# Substitutions in a nanobody against a DNA binding protein

The target, a DNA binding protein: MTNKKQQNKILLNIYAVLDRPANSFGTPIFLPNEAEAVRTFSRAVNAPNTILGLYPDDFVLCHLGTYDLLLGRFENLSLPKQILAARAVLNSVPVAPAPESEQGGETGEGVESND

The starting nanobody, numbered sequentially like the target rather than by an antibody scheme: QVQLQESGGGLVQAGGSLRLSCAASGRSFSDYDTGWFRKAPGKEREFVAAILRGGDKPYYADSVKGRFAFSRDNAKNTVYLQMNSLKPEDTAVYYCVASDNILDFGDPDSPSNYWGQGTQVTVSS

Folding the sequences together gives this model.
């Protein structure tokens, strides 16, 4: 018998950036997994003239919970889980553009930063 | 949709001051991360200053820190950029931005960002 969870769940994970001095979160984003969240965050941190890269100790990527696409239902963690601060993904030199997409990744948004 | 209108640009001598204003209509600035970017000829658009919606701490580019002051007046639905000790390298078109997403903040290609038309600031030596 098919696992009902697998048949009836299409989940996105909910991420947001914590602004430590403000003790507040930015607008959440919905992504399939943490690797994509880290890639998105790292690209934003390393973009030229970004607030995240200029103040890398002030911003932390967090996981808030899940969103069920079939039910339209949020399930929050009891507390936001801090994943990593902008400092952790900031390069000490200017970041070159991500390599041209290879296979596994699609072209477009997101960089193949998991190399 | 939020609509933004900048004002207060102009010609000023080096060492002078200007105050830029950006009025929003349609939506409140309190719903957005807000800031200023500038574009000089031959340069990419660069971050100047911002205030994020959850706090009141202004963030500044290193090149303007200590000389510019960004403020937000939610009651008037307006943000300001007080620019002091202006230098010729501050010459640019200054754009106000309202953003739904800090991860795309300032990206002119992102649908999360709403831009004003820009106001020219020219600093003569």
């Amino acid at each position: 018998m098919t696992n009902k969870k697998q048949q009836n769940k299409i989940l996105l994970n909910i991420y947001a950036v914590l602004d430590r001095p403000a003790n507040s979160f930015g607008t959440p984003i919905f992504l399939p997994n943490e690797a994509e969240a880290v890639r998105t965050f790292s690209r934003a941190v390393n973009a030229p003239n970004t607030i995240l890269g200029l103040y890398p100790d002030d911003f932390v990527l967090c996981h808030l919970g899940t969103y069920d696409l079939l039910l339209g239902r949020f399930e929050n963690l009891s507390l936001p889980k801090q994943i990593l601060a902008a400092r952790a993904v900031l390069n000490s030199v200017p970041v070159a553009p991500a390599p041209e997409s290879e296979q596994g990744g699609e072209t477009g948004e997101g960089v193949e930063s998991n190399d | 949709q939020v609509q933004l209108q900048e004002s207060g640009g102009g010609l000023v001598q080096a060492g002078g001051s200007l105050r830029l204003s950006c009025a929003a209509s349609g939506r409140s600035f309190s719903d957005y991360d807000t800031g200023w970017f500038r574009k000089a000829p031959g340069k990419e658009r660069e971050f100047v200053a911002a205030i994020l919606r959850g706090g009141d701490k202004p963030y500044y580019a290193d090149s303007v820190k200590g000389r510019f002051a960004f403020s937000r007046d939610n009651a008037k639905n307006t943000v300001y950029l007080q620019m002091n000790s202006l230098k010729p390298e501050d010459t640019a078109v200054y754009y106000c931005v309202a953003s739904d997403n800090i991860l795309d903040f300032g990206d002119p290609d992102s649908p999360s960002n709403y831009w004003g038309q820009g106001t020219q600031v020219t600093v003569s030596s």

Every structure and binding outcome described here was computed, and none was measured.

Variant 1. D100E+L103G altered CDR3 of the starting nanobody, the first incumbent. D100 hydrogen-bonded through its backbone to target T27, while L103 nestled among target V17, I29, F41 and A44. The result was a large predicted loss, and the complex could not be modelled reliably. Glycine has no side chain to fill that hydrophobic patch, a likely cause, although the glutamate may have contributed.

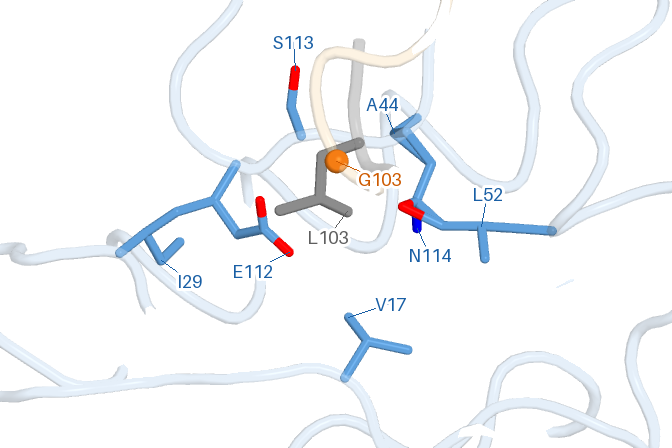
L103G near target V17, I29, A44 and L52, with the old side chain gray, the new one orange and target residues blue. Only one of the repeated predictions is pictured each time, with dashes for its possible hydrogen bonds; the text follows the consensus of the predictions, so the two can differ.

Variant 2. R53Y+Y59L changed CDR2, where R53 hydrogen-bonded to target T27, and Y59 hydrogen-bonded to target D19 while lying against target I51, Y55 and F59. Predicted binding suffered a large loss. No dependable binding position emerged. Leucine cannot hydrogen-bond to an aspartate through its side chain, and tyrosine lacks arginine's flexible reach, so either substitution could have been responsible.

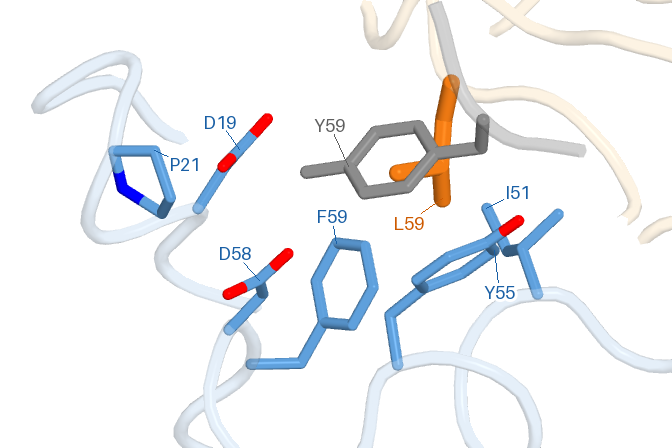
Y59L beside target D19, I51, Y55, D58 and F59.

Variant 3. G54A+N101G involved two peripheral nanobody residues: G54 in CDR2 grazed target A22 and S24, and N101 in CDR3 grazed target I29. The pair brought a predicted loss. A54 kept the same faint contacts, and G101 made none that lasted. Such small differences explain little, though removing or adding a glycine can alter the shapes a loop prefers.

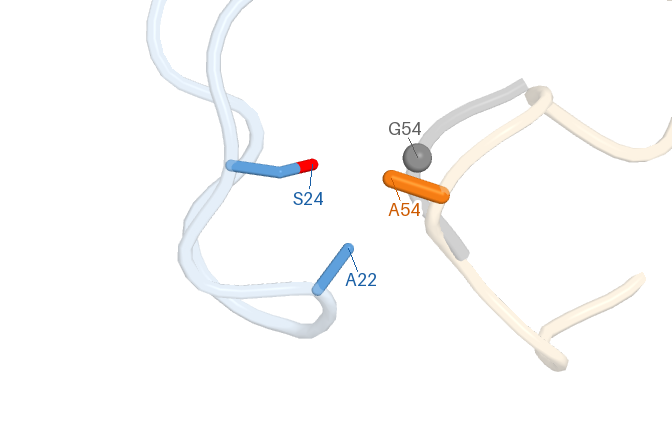
G54A next to target A22 and S24.

Variant 4. A50R+L103F enlarged A50, a CDR2 residue that brushed target I51, and L103, which sat against target V17, I29, F41 and A44. A large predicted loss followed, with no trustworthy model of the complex. Arginine may have put too much bulk and charge beside an isoleucine, or the rigid phenylalanine ring may have fitted poorly where leucine had been.

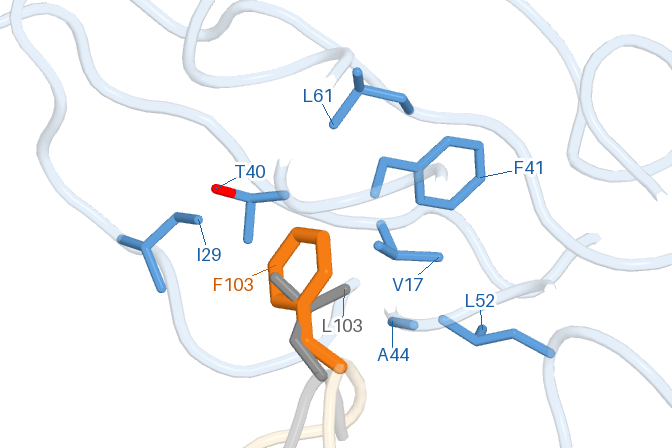
L103F among target V17, I29, T40, F41 and A44.

Variant 5. K57R+F105L made conservative changes to the nanobody. K57 in CDR2 leaned on target P21 and formed a salt bridge with target D58, while F105 in CDR3 rested against target I51. This was a predicted loss. R57 preserved lysine's contacts, but L105 no longer held on to the target. The smaller side chain at 105 was a possible cause, though it was not tested alone.

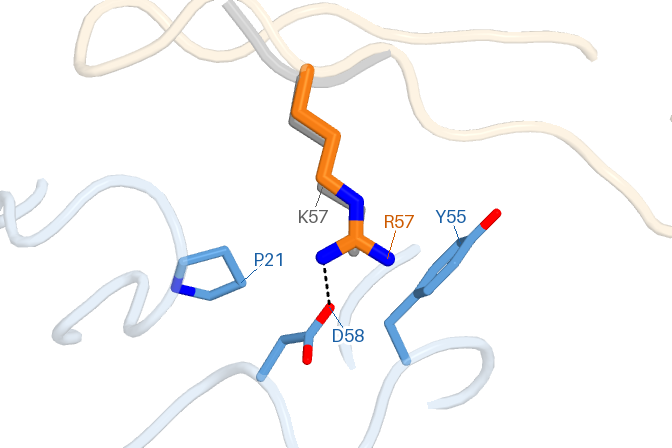
K57R with target P21, Y55 and D58.

Variant 6. Y59R+F105W replaced two aromatic nanobody residues. Y59 had hydrogen-bonded to target D19 and lain against target I51, Y55 and F59, and F105 had also touched target I51. The outcome was a predicted gain, and this variant became the incumbent. R59 formed salt bridges with target D19 and D58 while keeping tyrosine's packing partners. W105 made no lasting contact, and nanobody K57 drew away from target P21. Arginine plausibly suited this site because its long stem could lie along nonpolar surfaces while its charged tip met the aspartates, although the two substitutions were not separated.

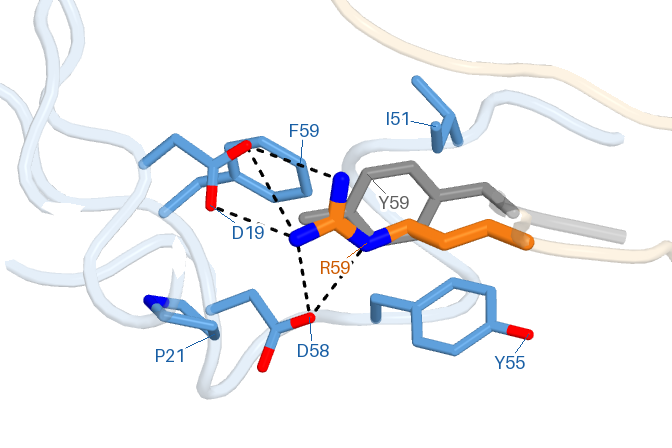
Y59R amid target D19, I51, Y55, D58 and F59.

Variant 7. R59S+D100Y changed nanobody R59, which bridged target D19 and D58 and lay along target I51, Y55 and F59, and D100, whose backbone bonded to target T27. The prediction was a large loss. The nanobody could not be placed with confidence. Serine is short and uncharged, so it probably supplied neither the salt bridges nor the packing; any cost of the bulky tyrosine remained unknown.

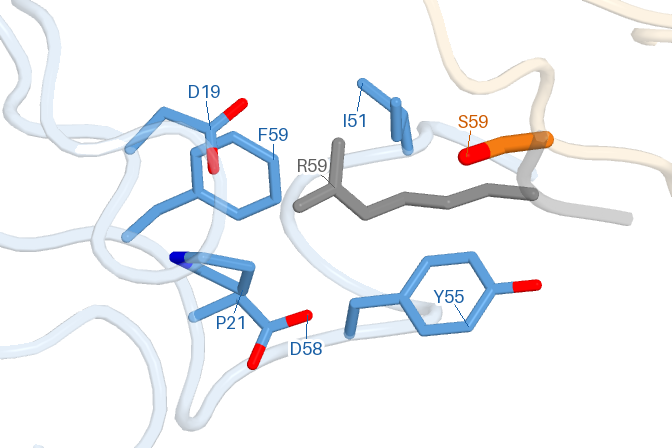
R59S in the vicinity of target D19, I51, Y55, D58 and F59.

Variant 8. S28T+R59Y paired a substitution at CDR1 residue S28, which had no stable target contact, with the return of tyrosine in place of the arginine bridging target D19 and D58. Against the incumbent, it was a predicted loss. T28 also stayed clear of the target. Y59 recovered its hydrogen bond to target D19 and its earlier packing, and nanobody K57 again met target P21. With no contact gained or lost at 28, the comparison suggested that arginine's salt bridges were worth more than tyrosine's neutral hydrogen bond.

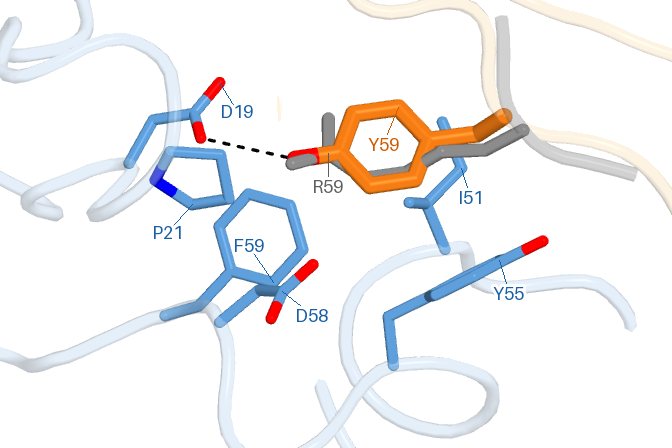
R59Y facing target D19, I51, Y55, D58 and F59.

Variant 9. R59N+D104W altered nanobody R59, the partner of target D19 and D58, and D104, a CDR3 residue with no regular target contact. A large loss was predicted, and no convincing complex formed. Asparagine can donate hydrogen bonds but lacks arginine's length and charge, so polarity alone was probably insufficient at 59. Tryptophan may also have disturbed CDR3.

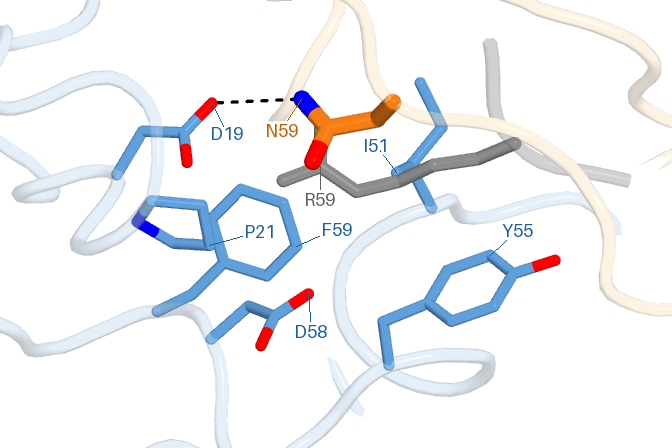
R59N near target D19, I51, Y55, D58 and F59.

Variant 10. L52V+R53A shortened neighbouring CDR2 residues: L52, which pressed against target I51 and F59, and R53, which hydrogen-bonded to target T27. Together they produced a large predicted loss. V52 only skimmed target D19, I51 and F59, while A53 lost the hydrogen bond and merely brushed target S24. Both side chains seemed too short to do the work of the originals.

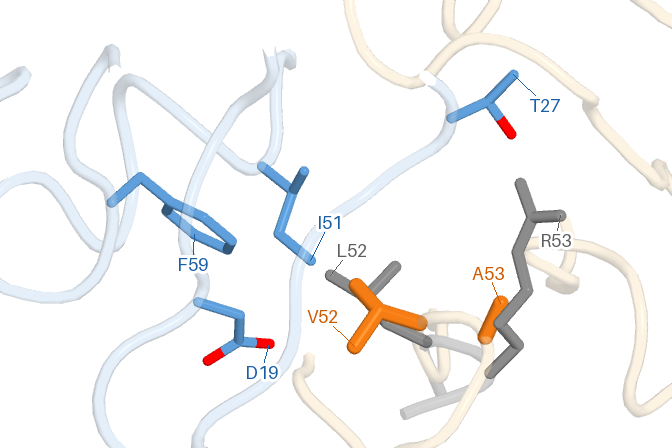
L52V+R53A with target D19, T27, I51 and F59.

Variant 11. A50I+L103D changed nanobody A50, in light contact with target I51, and L103, seated among target V17, I29, F41 and A44. The variant registered a large predicted loss. Its binding position was too uncertain to assign contacts. Burying an aspartate against nonpolar residues strips water from its charge without offering a partner, which was a likely penalty; crowding by the isoleucine was also possible.

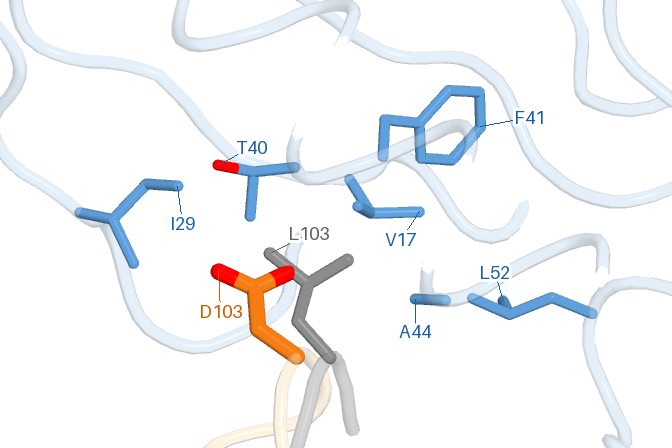
L103D, with the variant laid onto the earlier design's pose, near target V17, I29, F41 and A44.

Variant 12. A50L+L52R lengthened two CDR2 side chains. A50 had grazed target I51, and L52 had rested on target I51 and F59. The net effect was a predicted loss. L50 now made firm contact with target I51, and R52 formed a salt bridge with target D19. However, R52 gave up leucine's hydrophobic contacts, nanobody R59 parted from target F59, and nanobody I102 parted from target L52. The new interactions apparently did not repay the packing they displaced.

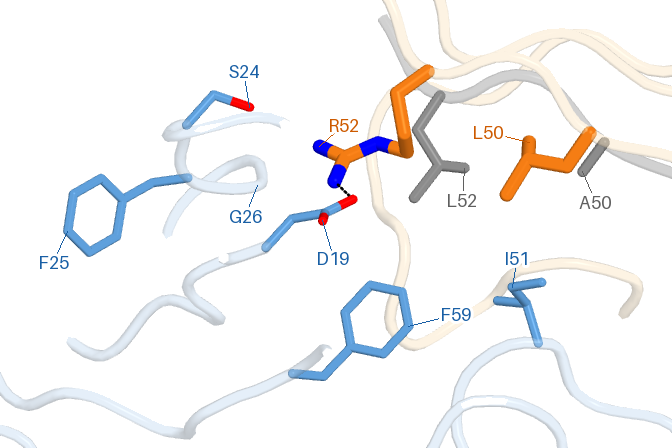
A50L+L52R beside target D19, I51 and F59.

Variant 13. R53I+I102T replaced R53, the CDR2 hydrogen-bond partner of target T27, and I102, a CDR3 residue lying against target I51 and L52. This amounted to a large predicted loss. The nanobody's I53 settled against target G26 without the hydrogen bond, and its T102 only brushed target G26, T27 and L52, although its L103 picked up target T40. Each substitution seemed mismatched, with a nonpolar side chain at a polar contact and a smaller, polar one at a hydrophobic contact.

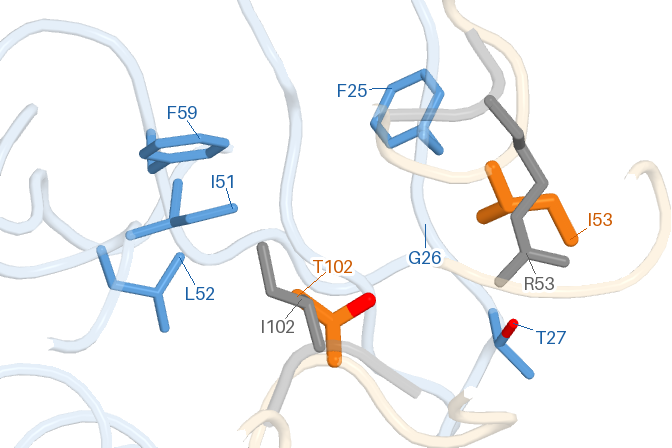
R53I+I102T around target G26, T27, I51 and L52.

Variant 14. R53K+D104K put lysines at nanobody R53, which bonded to target T27, and D104, which had no consistent contact. The calculation gave a predicted loss. K53 retained the hydrogen bond, K104 stayed off the target, and nanobody I102 added a contact with target V17. These contacts did not account for the result, though the charge reversal at 104 could have acted indirectly.

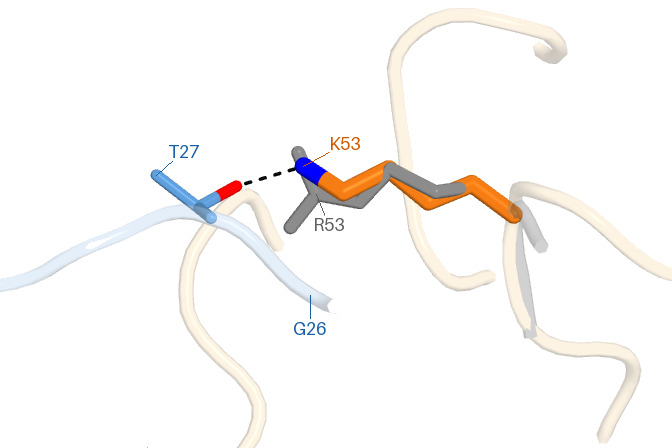
R53K near target G26 and T27, with the old binder laid onto the new pose.

Variant 15. R59Y+N101R removed the nanobody arginine that bridged target D19 and D58 and introduced one at N101, which lightly touched target I29. Here the predicted loss was large. Y59 made its familiar hydrogen bond and packing contacts, R101 only grazed target I29, and the nanobody shifted on the target. Because the same tyrosine had accompanied a smaller loss in variant 8, R101 probably added a penalty of its own.

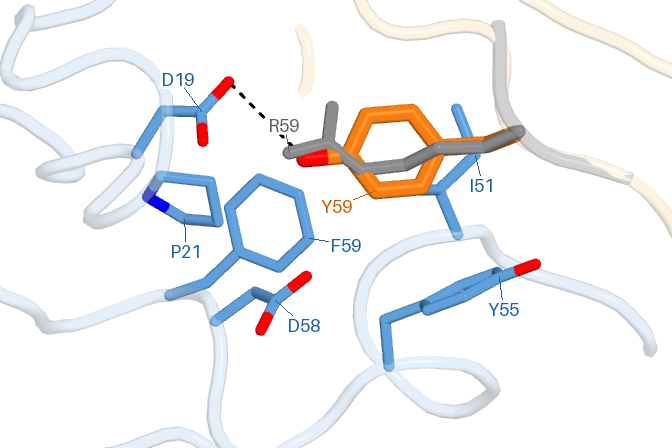
R59Y near target D19, I51, Y55, D58 and F59, with the old binder laid onto the new pose.

Variant 16. K57R+D100N changed nanobody K57, salt-bridged to target D58, and D100, bonded through its backbone to target T27. Predicted binding was essentially unchanged, and the incumbent stayed. R57 made no persistent contact, while N100 kept the backbone bond. Either the salt bridge from 57 mattered little here, or removing the negative charge at 100 offset its loss.

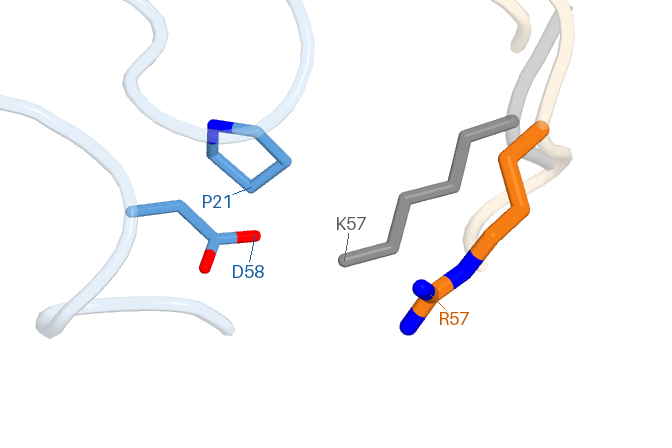
K57R alongside target P21 and D58.

Variant 17. D100L+W105F altered CDR3, where D100 held the backbone bond to target T27 and W105 had no stable contact. The pair yielded a predicted gain and was carried forward in the new incumbent. L100 preserved the bond, which does not involve its side chain. The restored F105 brushed target I51, and nanobody I102 gained contact with target V17. CDR3 may have sat better against the hydrophobic surface, but the contacts changed little and neither substitution could be credited alone.

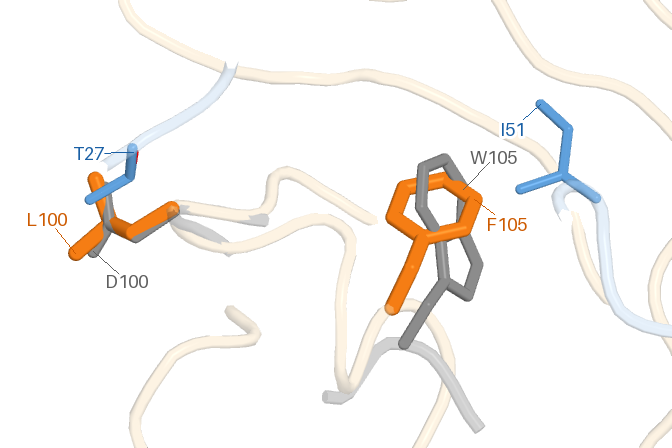
D100L+W105F with target T27 and I51.

Variant 18. L52G+G54Y redistributed bulk within CDR2, where L52 lay against target I51 and F59 and G54 skimmed target A22 and S24. It led to a large predicted loss. G52 lost its hold on the target, Y54 leaned on target S24, and nanobody K57 lost its salt bridge to target D58. A new contact at the edge probably could not replace the hydrophobic packing at 52, and the tyrosine may also have strained the loop.

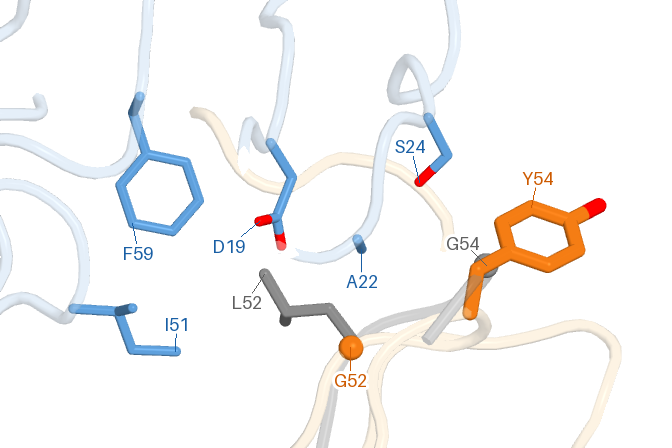
L52G+G54Y near target A22, S24, I51 and F59.

Variant 19. K57F+R59L made two charged CDR2 residues hydrophobic. K57 touched target P21 and paired with target D58, while R59 bridged target D19 and D58 and lay along target I51, Y55 and F59. The predicted loss was large. F57 kept only target P21, and L59 only target Y55. Nanobody I102 and F105 gained packing against target F59 and I51, respectively, but this evidently did not compensate, probably because the aspartates had lost their positive partners.

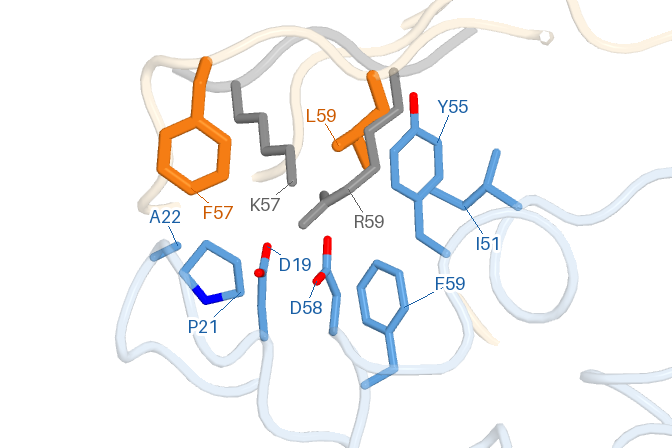
K57F+R59L among target D19, P21, Y55 and D58.

The best design overall was variant 17, which differed from the start by Y59R+D100L, position 105 having returned to phenylalanine. It represented a large predicted gain over the starting nanobody, with a modelled interface of moderate confidence.

Its sequence: QVQLQESGGGLVQAGGSLRLSCAASGRSFSDYDTGWFRKAPGKEREFVAAILRGGDKPRYADSVKGRFAFSRDNAKNTVYLQMNSLKPEDTAVYYCVASLNILDFGDPDSPSNYWGQGTQVTVSS

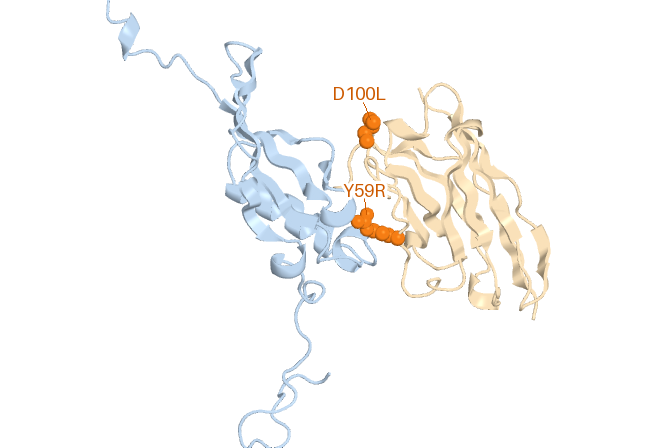
The final complex, with the target pale blue, the nanobody pale orange and the side chains that differ from the start as orange spheres.

Against this target, the predictions favored a long, positively charged side chain at nanobody position 59, where arginine reached target D19 and D58 while lying along target I51, Y55 and F59. They also favored branched hydrophobic residues on the nanobody: L52 against target I51 and F59, I102 against target V17, I51 and L52, and L103 among target V17, I29, F41 and A44. Around these, nanobody R53 hydrogen-bonded to target T27, and K57 met target P21 and D58. Position 100 bonded through its backbone and accommodated leucine. Framework residues F47, against target N49, I51 and L54, and Y60, backbone-bonded to target Y55, were never varied.

The predictions disfavored short or uncharged residues at nanobody position 59, smaller or polar ones at 52 and 102, and every replacement tried at 50, 53, 54 and 103. Because substitutions always came in pairs, these preferences were inferences. The broadest was to keep the hydrophobic contacts intact while matching the target's aspartates with positive charge.